# Shaping a minibinder against a DUF177 domain-containing protein

A phenylalanine stands out from a strand of our target, a DUF177 domain-containing protein from Verrucomicrobiota. Its aromatic ring offers a broad surface to pack against, with leucine, alanine, glutamines and acidic residues making up much of the surrounding site.

The target sequence: MRSTALISIVHSQYSIYINAMERLVIDLALLPEDGQLLEDELSAAIFDLPQNDAKPLGPLVFKLHVQRFGDELLLQGGLKAPFEFMCVRTLTPFRKTISLPEAAMALEIGTRGEIDATEALREEILLSFPAYPRCDEGDEPVKCEINPRYLAVDKPTTDDVDHPPATEGDSRWAALDELENSDKQP

The starting minibinder, 69 residues long: GVVEAFSITYRGKKYYVLLVIEDGKPYADVGILRNSVPKWARLKVPGVNDSAKEYILENMERLIEEYLN

Backbone model:
């Protein structure tokens, strides 16, 4: 099987979605010293989720810069994949796209000339699943209320925010600060 | 453009370093992964040569405290 899914031409004029690739294999001999941007899709089959878990609705879309650092390969960039989750409060399905605009993964370079990054990308997406999916946090948010017809005594609050809030507002916008207190000058 | 890429270990943690020249000026981009999320900071360096590593190490405490924590 060819490891380097020749990506240089696939984004040509007719937008070839030659079925999303099954594996992302990086050929070290072809990797430039200043790295390479890889932009493509991995088949939803890579997720291989149990039935009754989230259901993939499309491929894992990635845009990753790949850079070698000695005996490691660092992949950085965006990962995105759509899923159908089951809301824990209403038990209704809803669509939510898992989007990681600033992910990074380090992979050890062994004795082989190729690195298969597929599992690393899969794991990053899965680690980002909401622990308590709620339909008010999906791609098209809806009010997340238990049907009042089934309430016995007390009504839930009108604001259904009893799931853990998404706290990953910490994009690593570590702004590349130029340190003005340069102690050495050219 | 990237002139060199390597890693350093500082106080038991691995940091990734890119020595770059942009607009004729030398920099070191120093990064660390926190739970698969990168944090990067840029340090002006005197040059993209062997002495850059020593300069980075001399400034590591400040980089960590101010930017990479």
């Amino acid at each position: 099987m060819r490891s380097t899914a020749l990506i240089s031409i696939v984004h040509s004029q007719y937008s070839i979605y030659i079925n999303a690739m099954e594996r992302l294999v990086i050929d070290l001999a072809l990797l430039p010293e200043d790295g390479q941007l890889l932009e493509d899709e991995l088949s939803a089959a890579i997720f291989d989720l149990p039935q009754n878990d989230a259901k993939p609705l499309g491929p894992l879309v990635f845009k990753l810069h790949v850079q070698r650092f000695g005996d490691e390969l660092l992949l950085q960039g965006g990962l995105k994949a759509p899923f159908e989750f089951m809301c824990v409060r209403t038990l209704t399905p809803f669509r939510k796209t898992i989007s990681l605009p600033e992910a990074a993964m380090a992979l050890e370079i062994g004795t082989r000339g190729e690195i298969d990054a597929t599992e690393a990308l899969r794991e990053e997406i899965l680690l980002s699943f909401p622990a308590y999916p709620r339909c008010d946090e999906g791609d098209e948010p809806v009010k997340c209320e238990i049907n009042p017809r089934y309430l016995a005594v007390d009504k839930p609050t009108t604001d259904d925010v009893d799931h853990p809030p998404a706290t990953e507002g910490d994009s690593r916008w570590a702004a590349l600060d130029e340190l003005e207190n340069s102690d050495k000058q050219p | 453009g990237v002139v060199e890429a390597f890693s350093i270990t500082y106080r038991g943690k691995k940091y990734y370093v890119l020595l770059v020249i942009e607009d004729g000026k030398p920099y070191a981009d120093v990064g660390i992964l926190r739970n698969s999320v990168p944090k990067w900071a840029r340090l002006k360096v005197p040059g993209v040569n062997d002495s850059a590593k020593e300069y980075i190490l001399e400034n590591m405490e400040r980089l960590i405290e101010e930017y990479l924590n």

Nothing here is measured at the bench: all structures and binding effects are computed predictions.

That phenylalanine is the target's Phe69, and the binder initially meets it with Ala5, Tyr16, Leu18 and Trp40. Every mutation is in the binder, and each mutant is built on and compared with the best design so far, the baseline.

## 1. p.Leu18Tyr and p.Arg62Ile

Binder Leu18, on strand 2, rests against target Gln67 and Phe69, while Arg62 in the binder's helix has no lasting contact. What happens when they become tyrosine and isoleucine?

The mutant ranks worse and is set aside. It cannot be placed reliably on the target, so its contacts are unknown. A rigid ring may fit poorly at position 18, though either mutation could be responsible.

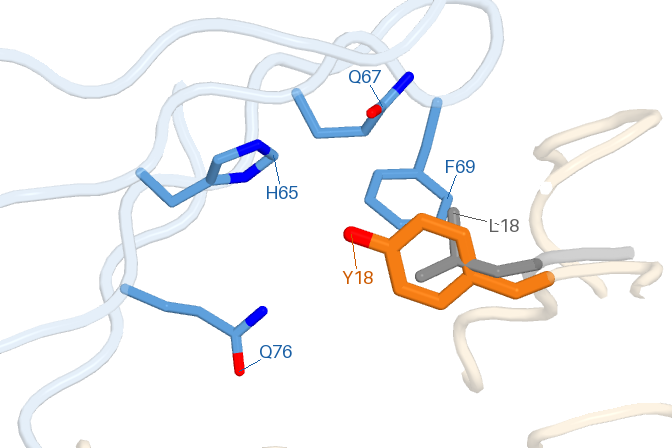
The p.Leu18Tyr site, with the old side chain gray, the new one orange, and target His65, Gln67, Phe69 and Gln76 blue. Dashes in these pictures mark polar contacts in a single prediction; the discussion ignores those that don't recur across predictions.

## 2. p.Lys14Tyr, p.Ser36Asp and p.Leu63Phe

Binder Lys14, on strand 2, forms a salt bridge with target Glu72. The binder's loop residue Ser36 hydrogen-bonds to target Glu124 and, backbone to backbone, Ala104; its helical Leu63 has no steady partner. How do tyrosine, aspartate and phenylalanine fare in their places?

Together they are predicted to weaken binding, and no dependable complex emerges. Plausibly, losing the positive charge and bringing an acid near target Glu124 both cost something.

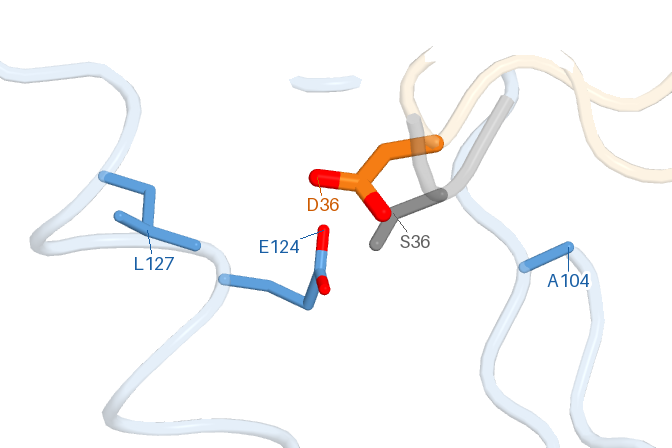
The p.Ser36Asp mutation overlaid on the baseline pose, with target Ala104, Glu124 and Leu127.

## 3. p.Tyr27Lys and p.Trp40His

Binder Trp40, on strand 4, lies against target Phe69, Leu74 and Gln76, hydrogen-bonding to the glutamine. Can histidine stand in, while lysine replaces the binder's noncontacting Tyr27 on strand 3?

This mutant is a far poorer predicted binder, with no trustworthy placement. Histidine can hydrogen-bond too, but its smaller, more polar ring probably cannot cover the same surface.

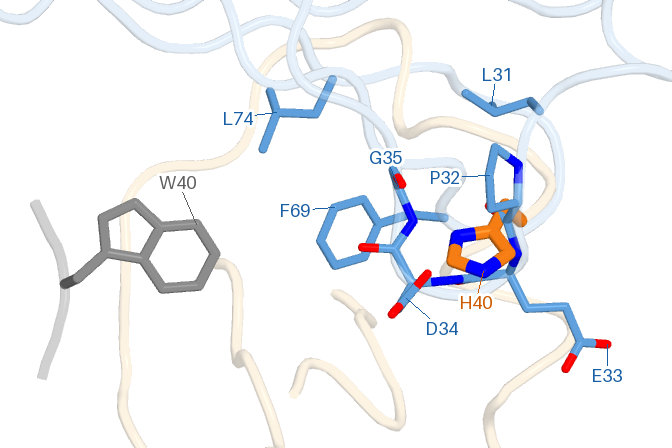
The p.Trp40His mutation overlaid on the baseline pose, with target residues including Glu33, Asp34, Phe69 and Leu74.

## 4. p.Phe6Met and p.Lys44Ile

Binder Phe6, on strand 1, only grazes target Phe69, and binder Lys44, on strand 4, makes no stable contact. Does switching them to methionine and isoleucine matter?

The pair comes out far behind in the prediction, and the binding geometry is uncertain. The original contacts do not explain this loss.

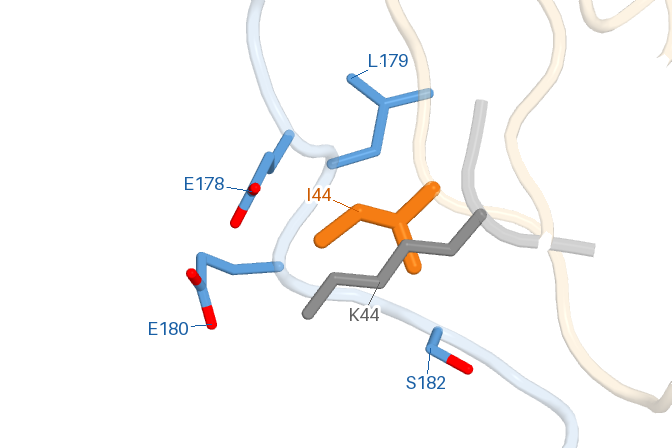
The p.Lys44Ile mutation overlaid on the baseline pose, with target Glu178, Leu179, Glu180 and Ser182.

## 5. p.Phe6Tyr and p.Leu33Ala

Binder Leu33, on strand 3, nestles against target Leu74 and Ala104. What if it shrinks to alanine while the binder's Phe6, at the fringe of target Phe69, gains a hydroxyl?

The combination is predicted to be strongly deleterious, leaving no clear arrangement to inspect. Leucine's particular shape may suit this nonpolar patch, but position 6 has now changed in two heavy losses and could share the blame.

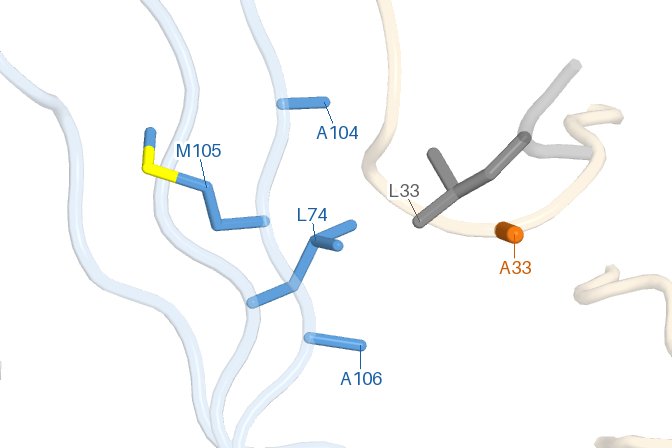
The p.Leu33Ala mutation overlaid on the baseline pose, with target Leu74, Ala104, Met105 and Ala106.

## 6. p.Val37Lys and p.Arg62His

Binder Val37, on strand 4, brushes target Glu102, and the binder's helical Arg62 has no regular partner. What should we expect from lysine and histidine?

The mutant ranks better, and both mutations enter the baseline. Binder Lys37 only skims target Glu102 and Ala104, while binder His62 remains unengaged. Attraction between lysine and the nearby glutamate is possible, but such faint contacts do not settle the cause.

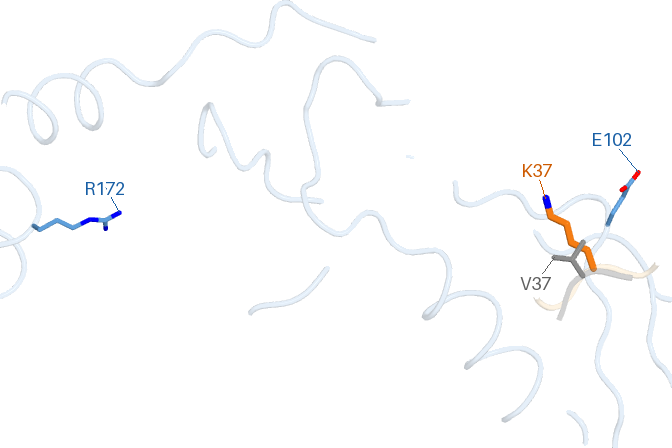
The p.Val37Lys site, with target Glu102 and Arg172.

## 7. p.Lys14Leu, p.Leu18Phe and p.Leu33Met

The binder's Lys14 pairs with target Glu72, its Leu18 meets target Gln67 and Phe69, and its Leu33 meets target Leu74 and Ala104. How does a hydrophobic set of leucine, phenylalanine and methionine compare?

It is predicted to weaken binding greatly, and yields no credible docking. Leucine cannot keep the salt bridge, and a ring at position 18 again accompanies a loss, but we cannot separate these effects from methionine's.

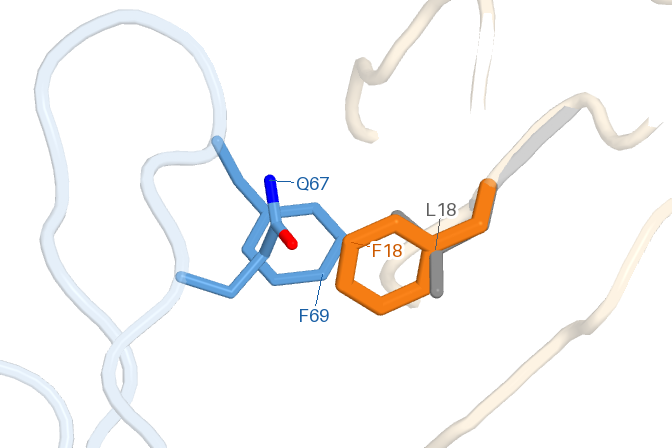
The p.Leu18Phe mutation overlaid on the baseline pose, with target Gln67 and Phe69.

## 8. p.Leu18Gln and p.Pro38Phe

Binder Leu18 touches target Gln67 and Phe69; binder Pro38, on strand 4, touches target Gln76 and Ala104. What follows from making the first an amide and the second aromatic?

We get a far better predicted binder, which becomes the baseline. Binder Gln18 hydrogen-bonds to target Gln67 while staying against Phe69, and binder Phe38 adds target Leu74 to proline's contacts. A matched polar partner and fuller nonpolar coverage probably help, though neither is tested alone.

The wider interface shifts too. Binder Val2 reaches target Glu33, and binder Ala5 gains backbone hydrogen bonds with target Glu33 and Gly70. Meanwhile binder Leu33 leaves target Leu74, and binder Trp40 loses its packing and hydrogen bond with target Gln76.

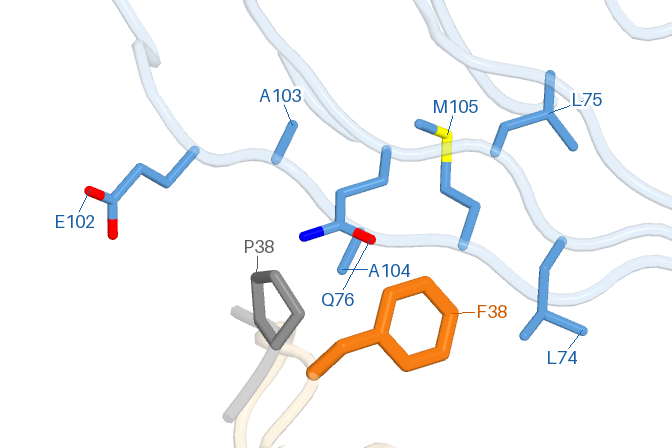
The p.Pro38Phe site, with target residues including Leu74, Gln76 and Ala104.

## 9. p.Val2Thr, p.Tyr16Glu and p.Leu33Arg

Binder Tyr16, on strand 2, contacts target Phe69, Glu72 and Leu74 and hydrogen-bonds to the glutamate. Binder Val2, on strand 1, meets target Glu33 and Asp34, and binder Leu33 now meets target Ala104 and Met105. What if all three become more polar?

The mutant ranks far worse, its position on the target unresolved. Glutamate at 16 may repel target Glu72, and arginine at 33 seems ill suited to nonpolar neighbors.

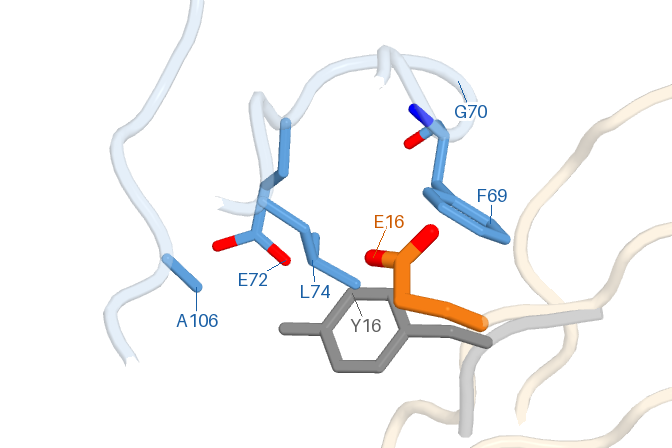
The p.Tyr16Glu mutation overlaid on the baseline pose, with target residues including Phe69, Glu72 and Leu74.

## 10. p.Val3Met, p.Tyr16Gly and p.Phe38Ser

Binder Tyr16 covers target Phe69, Glu72 and Leu74, and binder Phe38 covers target Leu74, Gln76 and Ala104. How do glycine and serine serve there, with methionine replacing binder Val3, a strand 1 residue that grazes target Glu33?

The trio is predicted to be highly deleterious, and no convincing complex forms. Removing both rings probably strips away much of the packing, and glycine may also loosen the strand.

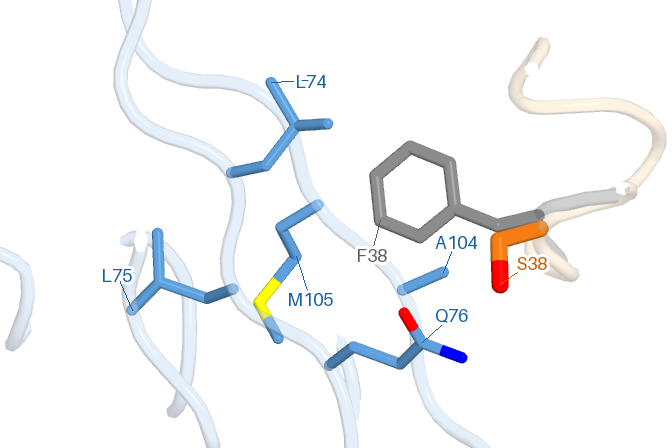
The p.Phe38Ser mutation overlaid on the baseline pose, with target residues including Leu74, Gln76 and Ala104.

## 11. p.Ser7Pro, p.Phe38Met and p.Val45Ile

Binder Ser7, on strand 1, skims target Phe69 and Asp71, and the binder's loop residue Val45 has no persistent contact. What if they become proline and isoleucine, while methionine replaces binder Phe38 against target Leu74, Gln76 and Ala104?

This mutant comes out ahead in the prediction, so all three mutations carry forward. Binder Met38 keeps the ring's partners, binder Pro7 lightly meets target Phe69 and Gly70, and binder Ile45 stays uninvolved.

Binder Trp40 regains its packing and hydrogen bond with target Gln76. In exchange, the binder loses Ala5's bond to target Gly70, a Lys14 salt bridge to target Asp71, and Tyr16's packing against target Glu72. Flexible methionine may let the tryptophan settle, but the credit belongs to the set.

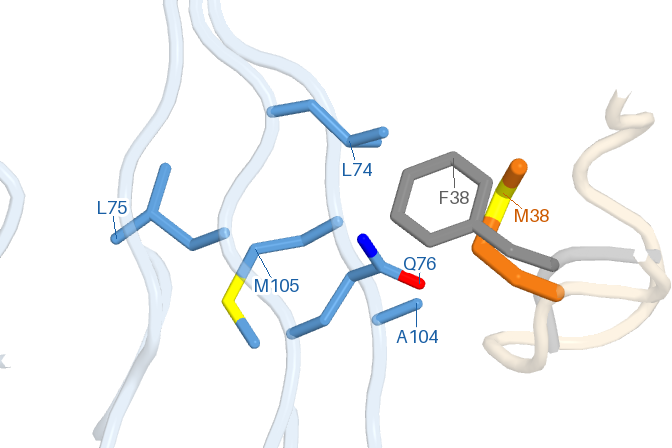
The p.Phe38Met site, with target Leu74, Leu75, Gln76, Ala104 and Met105.

## 12. p.Lys14Ile and p.Tyr16Phe

Target Glu72 takes a salt bridge from binder Lys14 and a hydrogen bond from binder Tyr16, whose ring lies on target Phe69. What do isoleucine and phenylalanine make of this arrangement?

They are predicted to weaken binding sharply, with no reliable bound structure. Neither side chain can satisfy a carboxylate, so the likely cost is leaving target Glu72 without its polar partners.

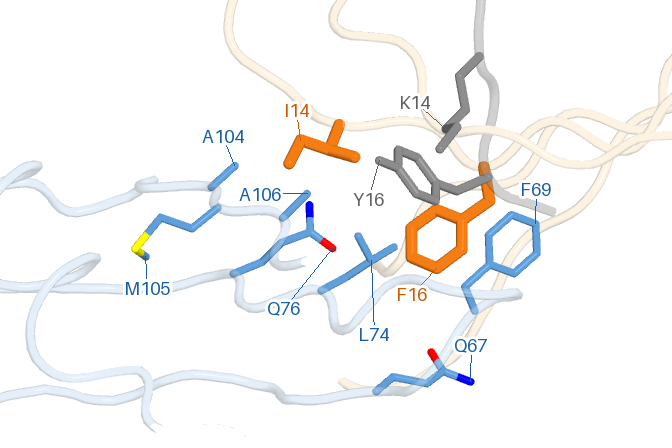
The p.Tyr16Phe and p.Lys14Ile sites, with target residues including Phe69, Leu74 and Ala106.

## 13. p.Tyr16Pro and p.Met38Thr

Binder Tyr16 engages target Phe69 and Glu72, while binder Met38 spans target Leu74, Gln76 and Ala104. Where do proline and threonine leave us?

The result is a much poorer predicted binder whose placement is in doubt. Proline lacks tyrosine's aromatic ring and hydroxyl and may distort strand 2, while threonine probably offers too little nonpolar reach.

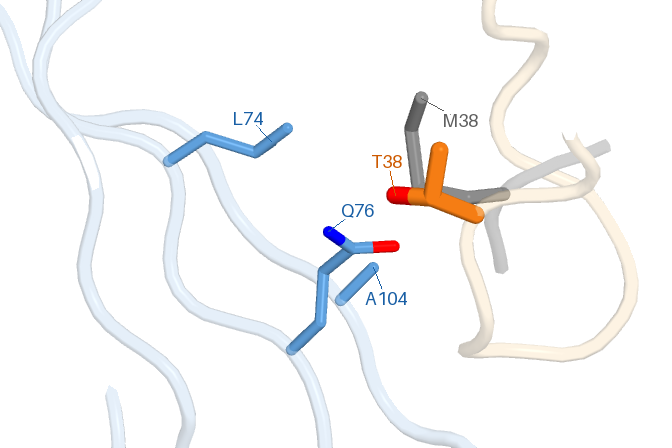
The p.Met38Thr mutation overlaid on the baseline pose, with target Leu74, Gln76 and Ala104.

## 14. p.Tyr16Phe and p.Leu33Phe

Binder Tyr16 rests on target Phe69 and hydrogen-bonds to target Glu72; binder Leu33 sits against target Ala104 and Met105. What does phenylalanine do at both positions?

The mutant ranks far worse. Binder Phe16 touches target Phe69 and Glu72 without the hydrogen bond, binder Phe33 adds target Leu74 and Ala106, and binder Ala5 recovers its backbone bond with target Gly70. Broader contact need not mean better predicted binding: the missing hydroxyl, or crowding at position 33, may outweigh it.

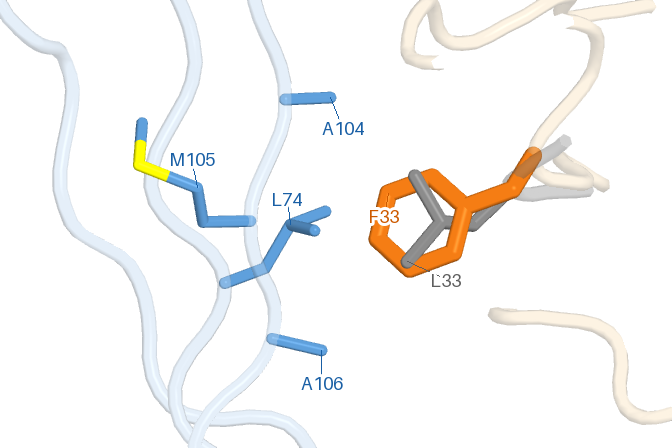
The p.Leu33Phe site, with target Leu74, Ala104, Met105 and Ala106.

## 15. p.Ala5Glu and p.Ser36Tyr

Binder Ala5, on strand 1, touches target Phe69 and makes a backbone hydrogen bond with target Glu33. Binder Ser36 bonds to target Ala104 and Glu124. How do glutamate and tyrosine compare with these small residues?

They come out far behind in the prediction, with no well-defined complex. Glutamate may be unwelcome near target Glu33, and tyrosine may be too bulky to preserve the loop's hydrogen bonds.

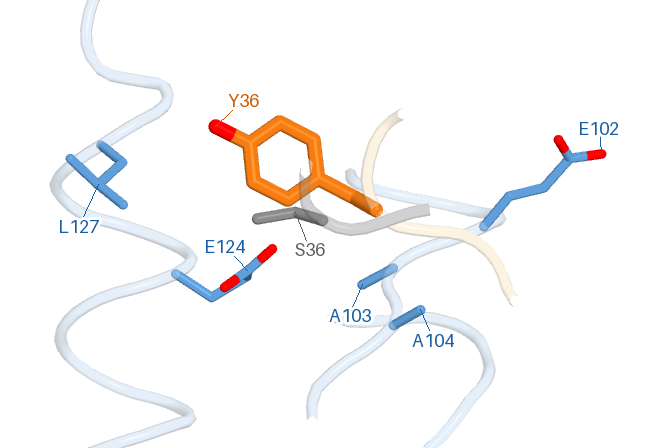
The p.Ser36Tyr site, with target residues including Ala104, Glu124 and Leu127.

## What does this target want from a binder?

The best design is mutant 11, which ranks far better than the start. It carries p.Ser7Pro, p.Leu18Gln, p.Val37Lys, p.Pro38Met, p.Val45Ile and p.Arg62His, and its interface is modelled with confidence.

Its sequence: GVVEAFPITYRGKKYYVQLVIEDGKPYADVGILRNSKMKWARLKIPGVNDSAKEYILENMEHLIEEYLN

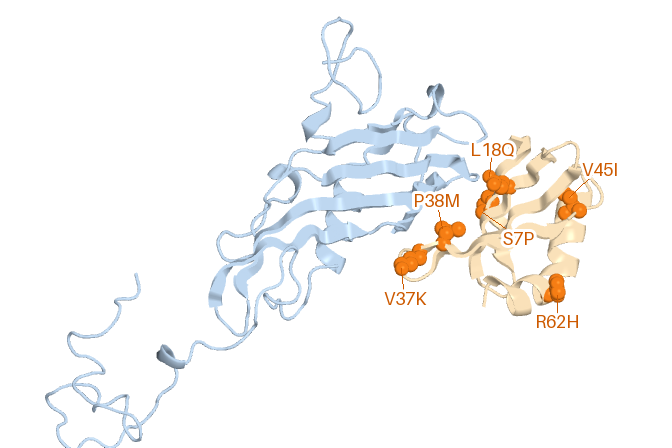
The whole final complex, with the target pale blue, the binder pale orange, and side chains that differ from the start as orange spheres.

The predictions favor nonpolar coverage of the target's strands. Binder Trp40 spans target Phe69, Leu74 and Gln76, and binder Leu33 fits against target Ala104 and Met105. Binder position 38 does best with a sizable hydrophobic side chain, methionine or phenylalanine, that reaches target Leu74.

Around that packing, they favor matched polar partners: binder Lys14 and Tyr16 for target Glu72, binder Gln18 for target Gln67, and binder Ser36 for target Glu124 and the Ala104 backbone. The binder's compact Val2 and Ala5 meet the target loop around Glu33.

They disfavor removing Tyr16's hydroxyl or Lys14's charge from the binder, placing acids near the target's acids, shrinking its Trp40, and putting rings at position 18 or short polar residues at 38. Every replacement of binder Leu33 or Phe6 also accompanies a large predicted loss. Since the mutations always come in groups, each of these preferences remains an inference.